The starting design is a 75-residue minibinder that lays its first helix along type III pantothenate kinase from Nitrosophilus, with the end of its third helix and the following loop resting alongside.

The target sequence: MRLLLCDIGNSFAHFYKDKKVYKEEINDALEKYKELKLFYICVNSAAQKRVKNYKNWVDISPYVDIDTDYKGMGIDRKVLCKEVYDGVAIDAGSAITVDVMQKGRHLGGFIMPGFRAVRSAFASISPVLDVEFDFSVDIDVLPQNTKDALSFAALKSVILMIKDTAGSRRLFFTGGDGRVLSSFFQNAVYDEALIFKGMMKIIEENRLAKEI

The starting binder: DEDFDFSTERGRRKSLRALAVEHYRLGDDEAANERLVRSRYKQFMRLIKDPDDRAEFRQQFRNLFPEYSDFIDED

In silico complex, binder last:
Amino acid sequence: MRLLLCDIGNSFAHFYKDKKVYKEEINDALEKYKELKLFYICVNSAAQKRVKNYKNWVDISPYVDIDTDYKGMGIDRKVLCKEVYDGVAIDAGSAITVDVMQKGRHLGGFIMPGFRAVRSAFASISPVLDVEFDFSVDIDVLPQNTKDALSFAALKSVILMIKDTAGSRRLFFTGGDGRVLSSFFQNAVYDEALIFKGMMKIIEENRLAKEI
Amino acid sequence: DEDFDFSTERGRRKSLRALAVEHYRLGDDEAANERLVRSRYKQFMRLIKDPDDRAEFRQQFRNLFPEYSDFIDED
Repeated sequence: MRLLLCDIGNSFAHFYKDKKVYKEEINDALEKYKELKLFYICVNSAAQKRVKNYKNWVDISPYVDIDTDYKGMGIDRKVLCKEVYDGVAIDAGSAITVDVMQKGRHLGGFIMPGFRAVRSAFASISPVLDVEFDFSVDIDVLPQNTKDALSFAALKSVILMIKDTAGSRRLFFTGGDGRVLSSFFQNAVYDEALIFKGMMKIIEENRLAKEI
Repeated sequence: DEDFDFSTERGRRKSLRALAVEHYRLGDDEAANERLVRSRYKQFMRLIKDPDDRAEFRQQFRNLFPEYSDFIDED
């Protein structure tokens, strides 16, 4: 059985089929795939109102369960934690989410603004601070110009928070900015399909996709 | 343009970080990214002489670029 999986975020819908991940604009995706059978999770309230009426779209959220005391944890973070099981799950997208798992137990986590959100905040302060971040900046040397100063702080603040939180735990990165971010850590892995692997685990455990 | 010291773990790690940044800058151009990643991997591997360092670099590359691991060769 070749499953079509969908993670509906706040900015894009991400799809998984045949071991390939691709993204689409939410409104385009909801029209294009309306008649297809697929399994999904959704953090986008507006999109959820629309897709809950789609006969062939199966919401797997009711089957997602992890051992956590975190109140109101987003479904996407729960699915990532299901896949990670032991280690730190980092999703670097519109927001950067960091969650610590210890052999099936969620110890907690935190959220930071994603790099585009940080850039927008600087742009709102002054036009001279509206620069594209350079992820090639040397985080071990204090900057000597404004562009590098912004890039250094945006990048290193995230790196330091993750390092302090993770200790020696294995790190699992996903999301559009996750590959670059993961490159600053040893014993880290990047997987663009991480959330979909978590979704497949849930689908299999609950027999939601019957095979012939 | 950037010279990495492939004889050190720090230099090898910097090379992979630079590749991740180049990949990021290309965005969603899958064909261009595949050509970039394949070409850079082959270039970098030729500059790593010690067999243990080559094995470690190969694993670090798999960790960072798992969707491109089908063309990775063993020594």

All structures and binding effects here are computed rather than measured, so they may be mistaken.

On the binder's first helix, E9 and R13 meet target Q186, and R17 lies against target S183 and F184. Further along, V21 and Y24 cover target F135, while R25 pairs with target D134. Just past the helix, D28 forms a salt bridge with target K23. In the other patch, binder N63 makes a backbone hydrogen bond with target Y190, and binder L64, F65 and E67 gather around target R179. Any residue numbered above 75 belongs to the target.

What does V21H do in the first helix? The modelled interaction gets weaker. Histidine touches target F135 and S136 just as valine does, so the contacts offer no clear explanation. A polar ring may suit this partly greasy spot less well than a small hydrocarbon branch. Valine stays.

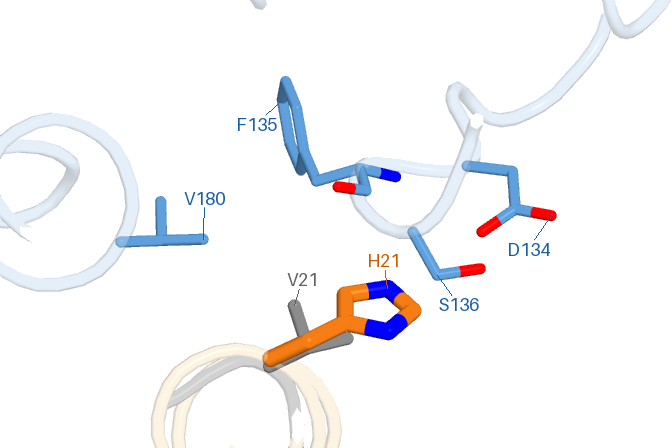
V21H near target F135 and S136, with the old side chain in gray, the new one in orange and target residues in blue. Here and below, any dashes link polar atoms that lie close in one sampled model; a bond that most other predictions lack is treated as absent in the text.

How about R13Q, earlier in the same helix? Predicted binding is about the same. Glutamine keeps arginine's contact with target Q186 and adds a hydrogen bond to it. Such a bond may gain little over those both amides could make with water, and the change is not kept.

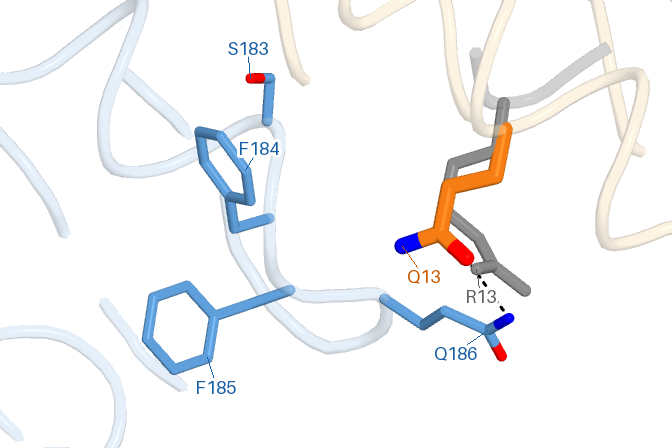
R13Q beside the target stretch from S183 to Q186.

Does R17K, one positive side chain for another, make a difference? The calculation has no real preference. Lysine lies against target S183 and F184 as arginine does. Elsewhere, binder H23 comes into contact with target R179, and binder E9 loses its hydrogen bond to Q186. The working design keeps arginine.

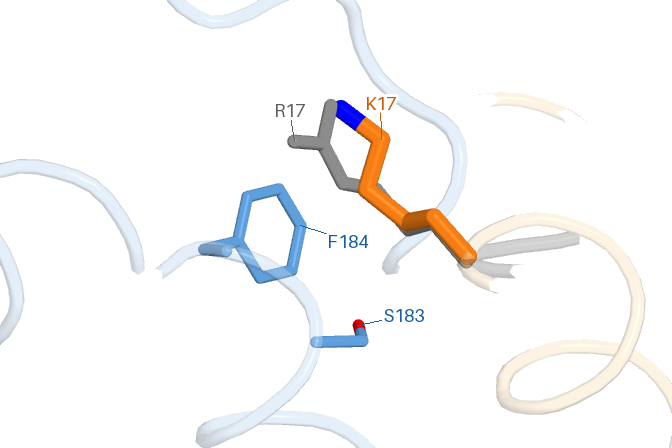
R17K with target S183 and F184.

What happens with P66Y, in the loop after the third helix? The modelled interaction holds roughly steady. Proline rests on target Y190, whereas tyrosine finds no lasting partner. Binder E67 gains contact with E192, and V21 loses touch with S136. The proline contact looks dispensable, but tyrosine is not adopted.

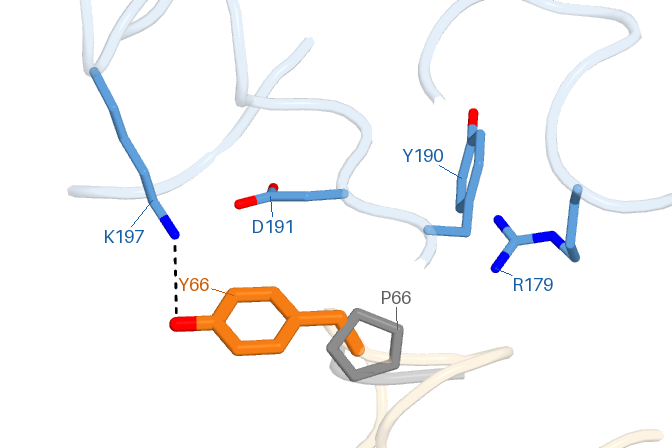
P66Y with target R179, Y190, D191 and K197.

And if R17V, H23D and E67T come together? This variant is predicted to bind more weakly. Valine keeps target F184 but gives up S183. The salt bridge to target R179 passes from the binder's loop, at E67, to its first helix, at D23. Binder R10 and R13 gain bridges to D138 and D140, while R25 loses its own to D134. The new charge pairs apparently do not cover the losses, though no single change can be blamed. All are dropped.

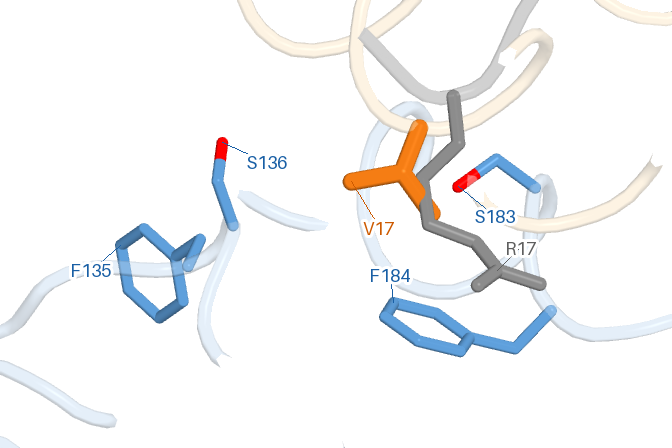
R17V with target F135, S136, S183 and F184.

Where do R13M, A20G and R25M, all in the first helix, lead? The set is disfavored by the calculation and discarded. M13 still touches target Q186, but M25 cannot replace arginine's salt bridge to D134. Glycine, like alanine, only grazes the target, and it tends to loosen helices. Either the lost charge pair or a floppier helix could be responsible.

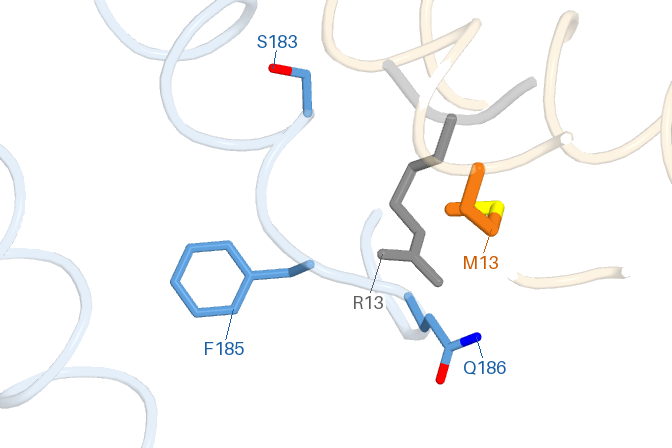
R13M with target S183, F185 and Q186.

Does E30S, on the second helix, matter? Predicted binding hardly moves. Neither glutamate nor serine has a steady contact with the target, which fits the result. The starting sequence remains the working design.

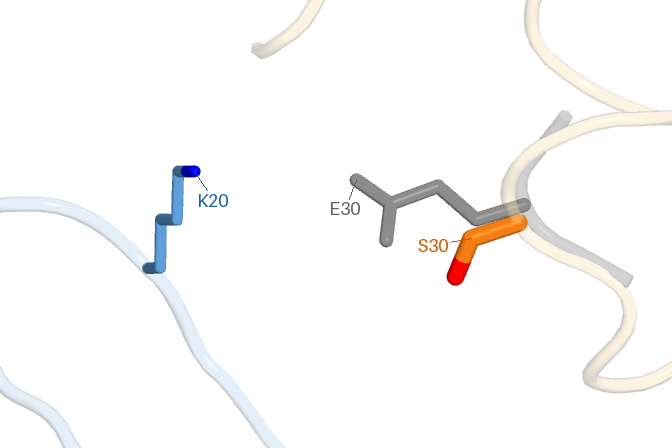
E30S and target K20.

What comes of R17H? The binder is predicted to bind more tightly. Where arginine simply leans on target S183 and F184, histidine keeps the F184 contact and hydrogen bonds to both S183 and the backbone of F135. Binder H23 also settles against R179. The compact ring, able to donate and accept hydrogen bonds, seems well sized to link a target loop with a target helix. R17H joins the working design.

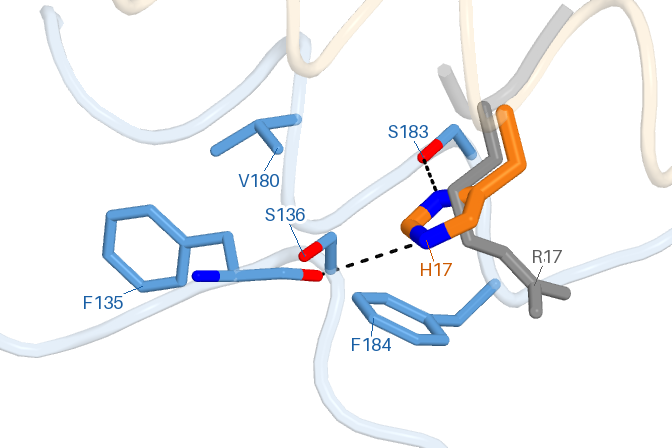
R17H among target F135, S136, V180, S183 and F184.

How do the loop changes D28P, F65W and E67M fare? Together they are predicted to destabilize the complex. Proline gives up the salt bridge to target K23. Methionine touches E192 but forfeits the bridge to R179, while tryptophan lies against R179 as phenylalanine does. Losing acidic partners for the target's basic residues is a plausible cause, although the changes are not separated. None is kept.

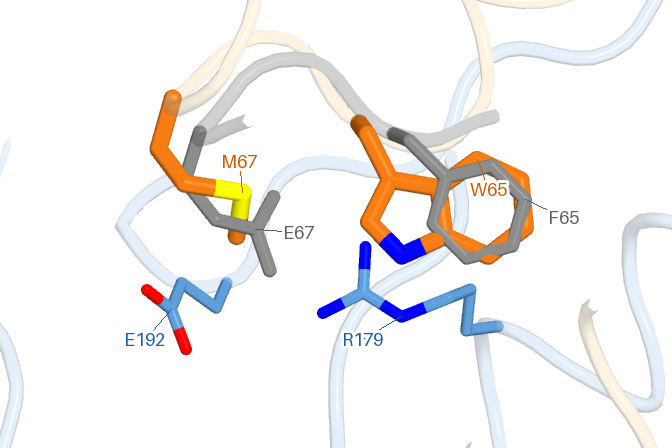
E67M and F65W with target R179 and E192.

What is the effect of E9A, early in the first helix? The calculation rates it about level with the working design. Alanine loses glutamate's hydrogen bond to target Q186 and makes no lasting contact of its own, suggesting that this bond contributes little. E9 stays in place.

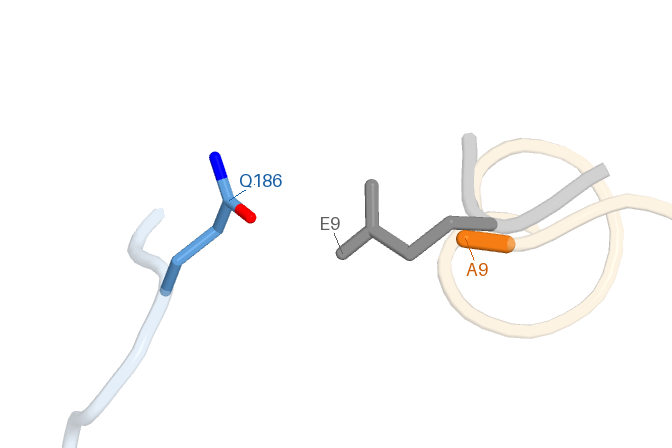
E9A and target Q186.

What about Y24Q, D28M and E67G in combination? The modelled interaction gets weaker, so they are set aside. Glutamine preserves tyrosine's hydrogen bond to target D177 and its contact with V180, but no longer covers F135. The loop changes remove the salt bridges to target K23 and R179. Those bridges also vanish in the trial with D28P and E67M, which hints at their value, though uncovering F135 may count too.

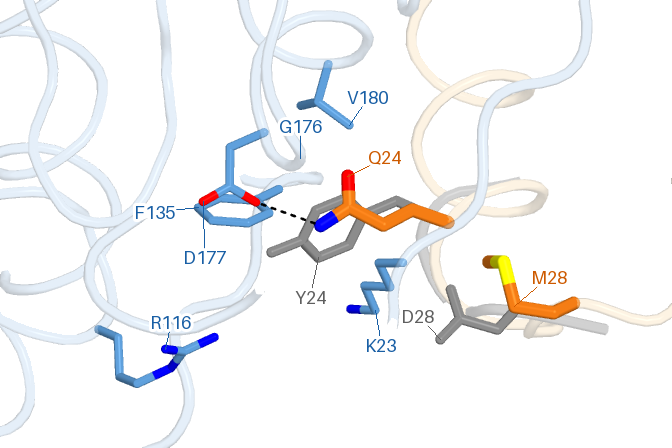
Y24Q and D28M with target K23, F135, D177 and V180.

Does adding a positive charge with Q43R shift anything? The predicted strength of binding is essentially unchanged. This second-helix position has no steady target contact with either side chain, so the charge has no evident partner there. The working design retains glutamine.

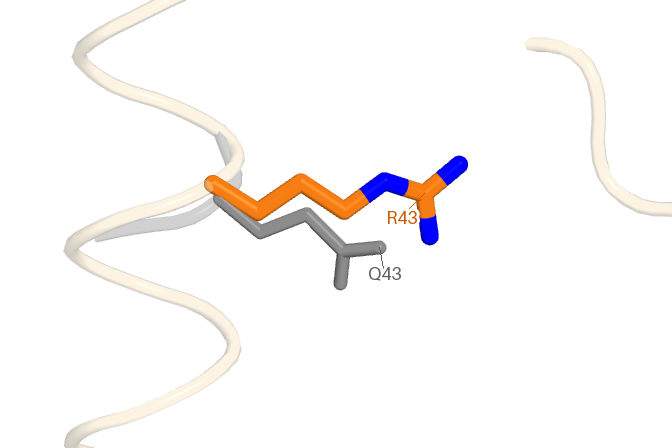
Q43R, with no target residue near enough to draw.

How does the complex respond to H17Q, Y24N and L64Q? The binder is predicted to bind far more weakly. Q17 hydrogen bonds to the backbone of target S183 but loses histidine's link to F135. N24 touches only V180, giving up F135 and D177. On the third helix, Q64 keeps the backbone hydrogen bond to R179 but not leucine's packing against it. These amides probably leave too much of the site uncovered, though their separate shares are unknown. The set is dropped.

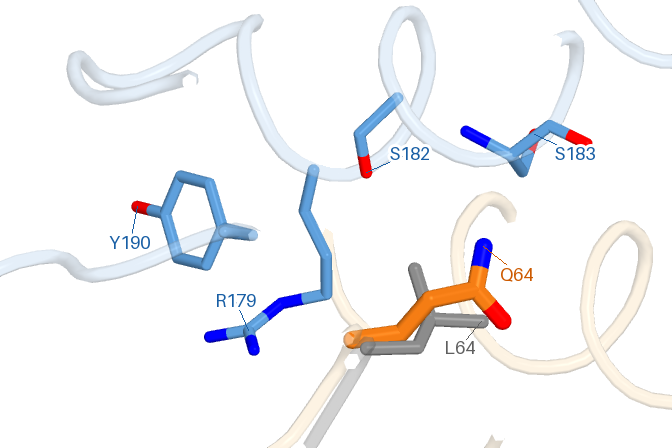
L64Q with target R179, S182, S183 and Y190.

What if H17R restores the arginine, alongside V21I and P66I? The calculation finds little to choose between this and the working design. Arginine loses the bond to target F135 but makes one to the backbone of S183. I21 keeps valine's partners, and I66 touches D191 in place of Y190. Since histidine is favored over arginine as a lone change, the isoleucines may be making up a loss. H17 stays, and neither isoleucine is taken up.

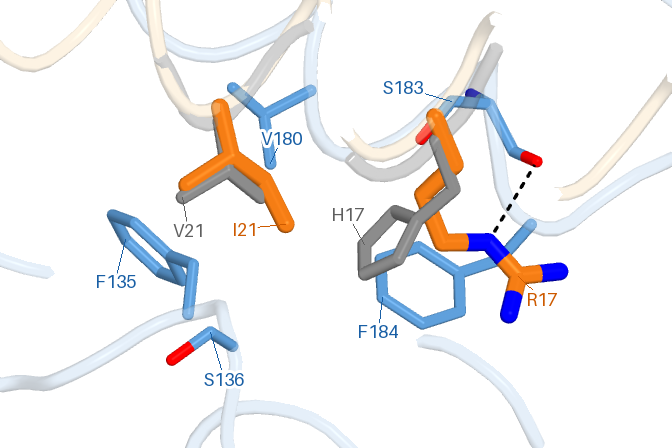
H17R and V21I with target F135, S136, V180, S183 and F184.

How does R13Q behave with H17 in place? Once more, the modelled interaction is about as strong as before. Glutamine still lies against target Q186, and this time its hydrogen bond goes to the backbone of F184. An added bond here again brings no clear benefit, and the working design stands.

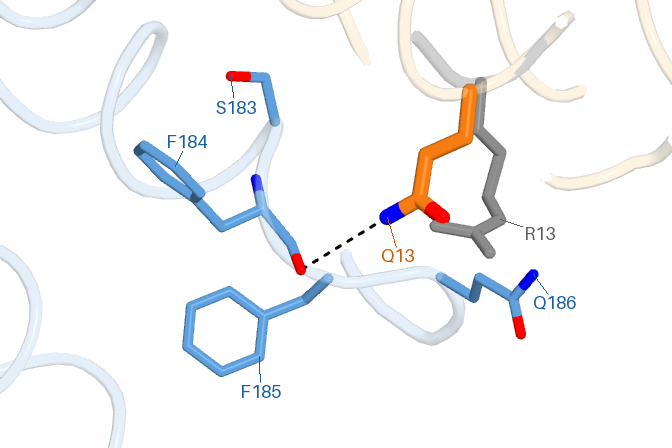
R13Q with target S183, F184, F185 and Q186.

What do V21M, H23D and R25S do to the first helix's fit? They are strongly disfavored by the calculation. Methionine keeps target F135 but trades S136 for V180. D23 replaces histidine's packing against R179 with a salt bridge, and serine loses both arginine's bridge to D134 and its hydrogen bond to S136. A looser hold on the D134 to S136 loop is a reasonable guess at the cause, though H23D may contribute. None goes forward.

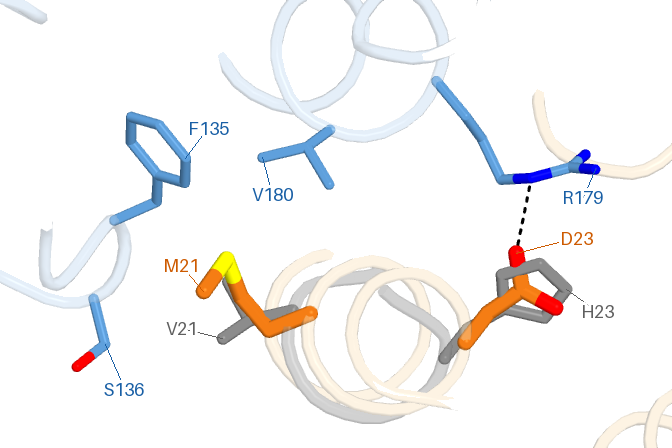
V21M and H23D with target F135, S136, R179 and V180.

Where does the combination of R13Q, Y24K and P66L land? It is predicted to stabilize the complex. Lysine keeps tyrosine's contacts with target F135 and V180, replaces the hydrogen bond to D177 with a salt bridge, and hydrogen bonds to the backbone of G176. Its hydrocarbon stem and charged tip seem to suit a greasy patch with an acid beside it.

Meanwhile, Q13 leaves Q186 for the backbone of S183, and L66 meets D191 instead of Y190. Binder A20 closes in on R179 and V180, and V21 on V180, as H23 comes off R179. R13Q alone makes little difference, so lysine is a tempting explanation, but it is never tested separately from P66L. All three changes enter the working design.

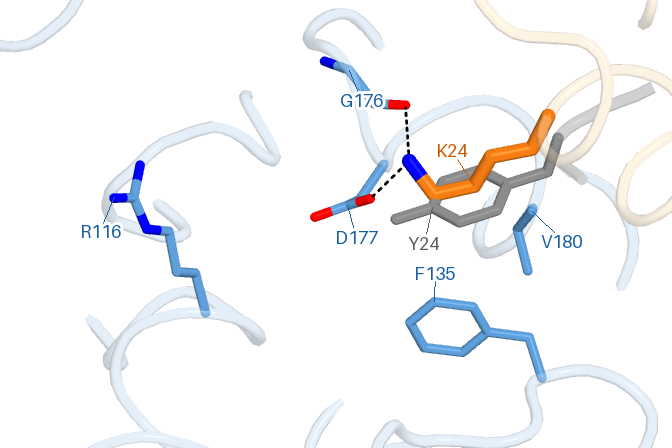
Y24K with target F135, G176, D177 and V180.

Does R10K, early in the first helix, alter the picture? Predicted binding stays much the same. In the working design, R10 forms a salt bridge with target D140, and lysine does likewise. Either positive side chain appears to serve, and arginine is retained.

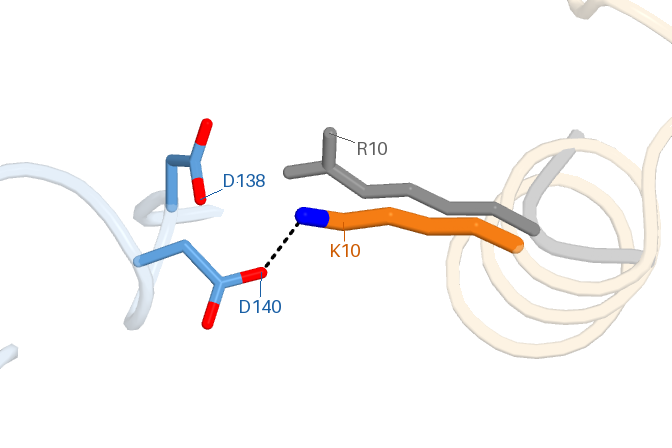
R10K with target D138 and D140.

The best design overall carries R13Q, R17H, Y24K and P66L. It is predicted to bind more tightly than the starting design, and its interface is modelled with confidence.

Its sequence: DEDFDFSTERGRQKSLHALAVEHKRLGDDEAANERLVRSRYKQFMRLIKDPDDRAEFRQQFRNLFLEYSDFIDED

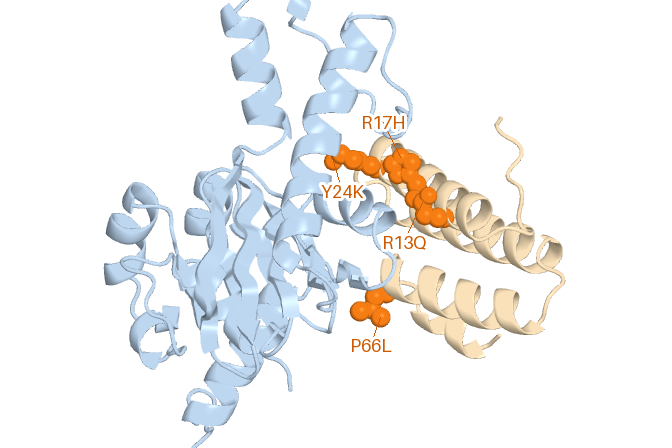
The whole final complex, with the target in pale blue, the binder in pale orange and the side chains changed from the start as orange spheres.

So what does this target want from a binder? The predictions favor a helix that spans the target's D134 to S136 loop and its D177 to F184 helix. At binder position 17 they favor histidine, which hydrogen bonds to both sides and is the only change to help on its own. At 21, valine is preferred to histidine, and isoleucine appears tolerated. Position 24 seems to need a side chain that covers F135 and V180 while offering a polar tip to D177, as tyrosine and lysine do. Arginine at 25 supplies the partner for D134.

In the second patch, the favored designs keep binder N63's backbone bond to target Y190 and surround R179 with hydrophobic L64 and F65 and acidic E67. Binder positions 9, 10, 13, 30, 43 and 66 tolerate the single changes tried.

The calculation disfavors combinations that put amides at 24 or 64, glycine at 20 or aspartate at 23, or that strip the charges from 25, 28 or 67, although each of those warnings rests on grouped changes. Overall, the predictions favor keeping target F135 covered and D134 and R179 paired, and they give little reward for extra hydrogen bonds around Q186.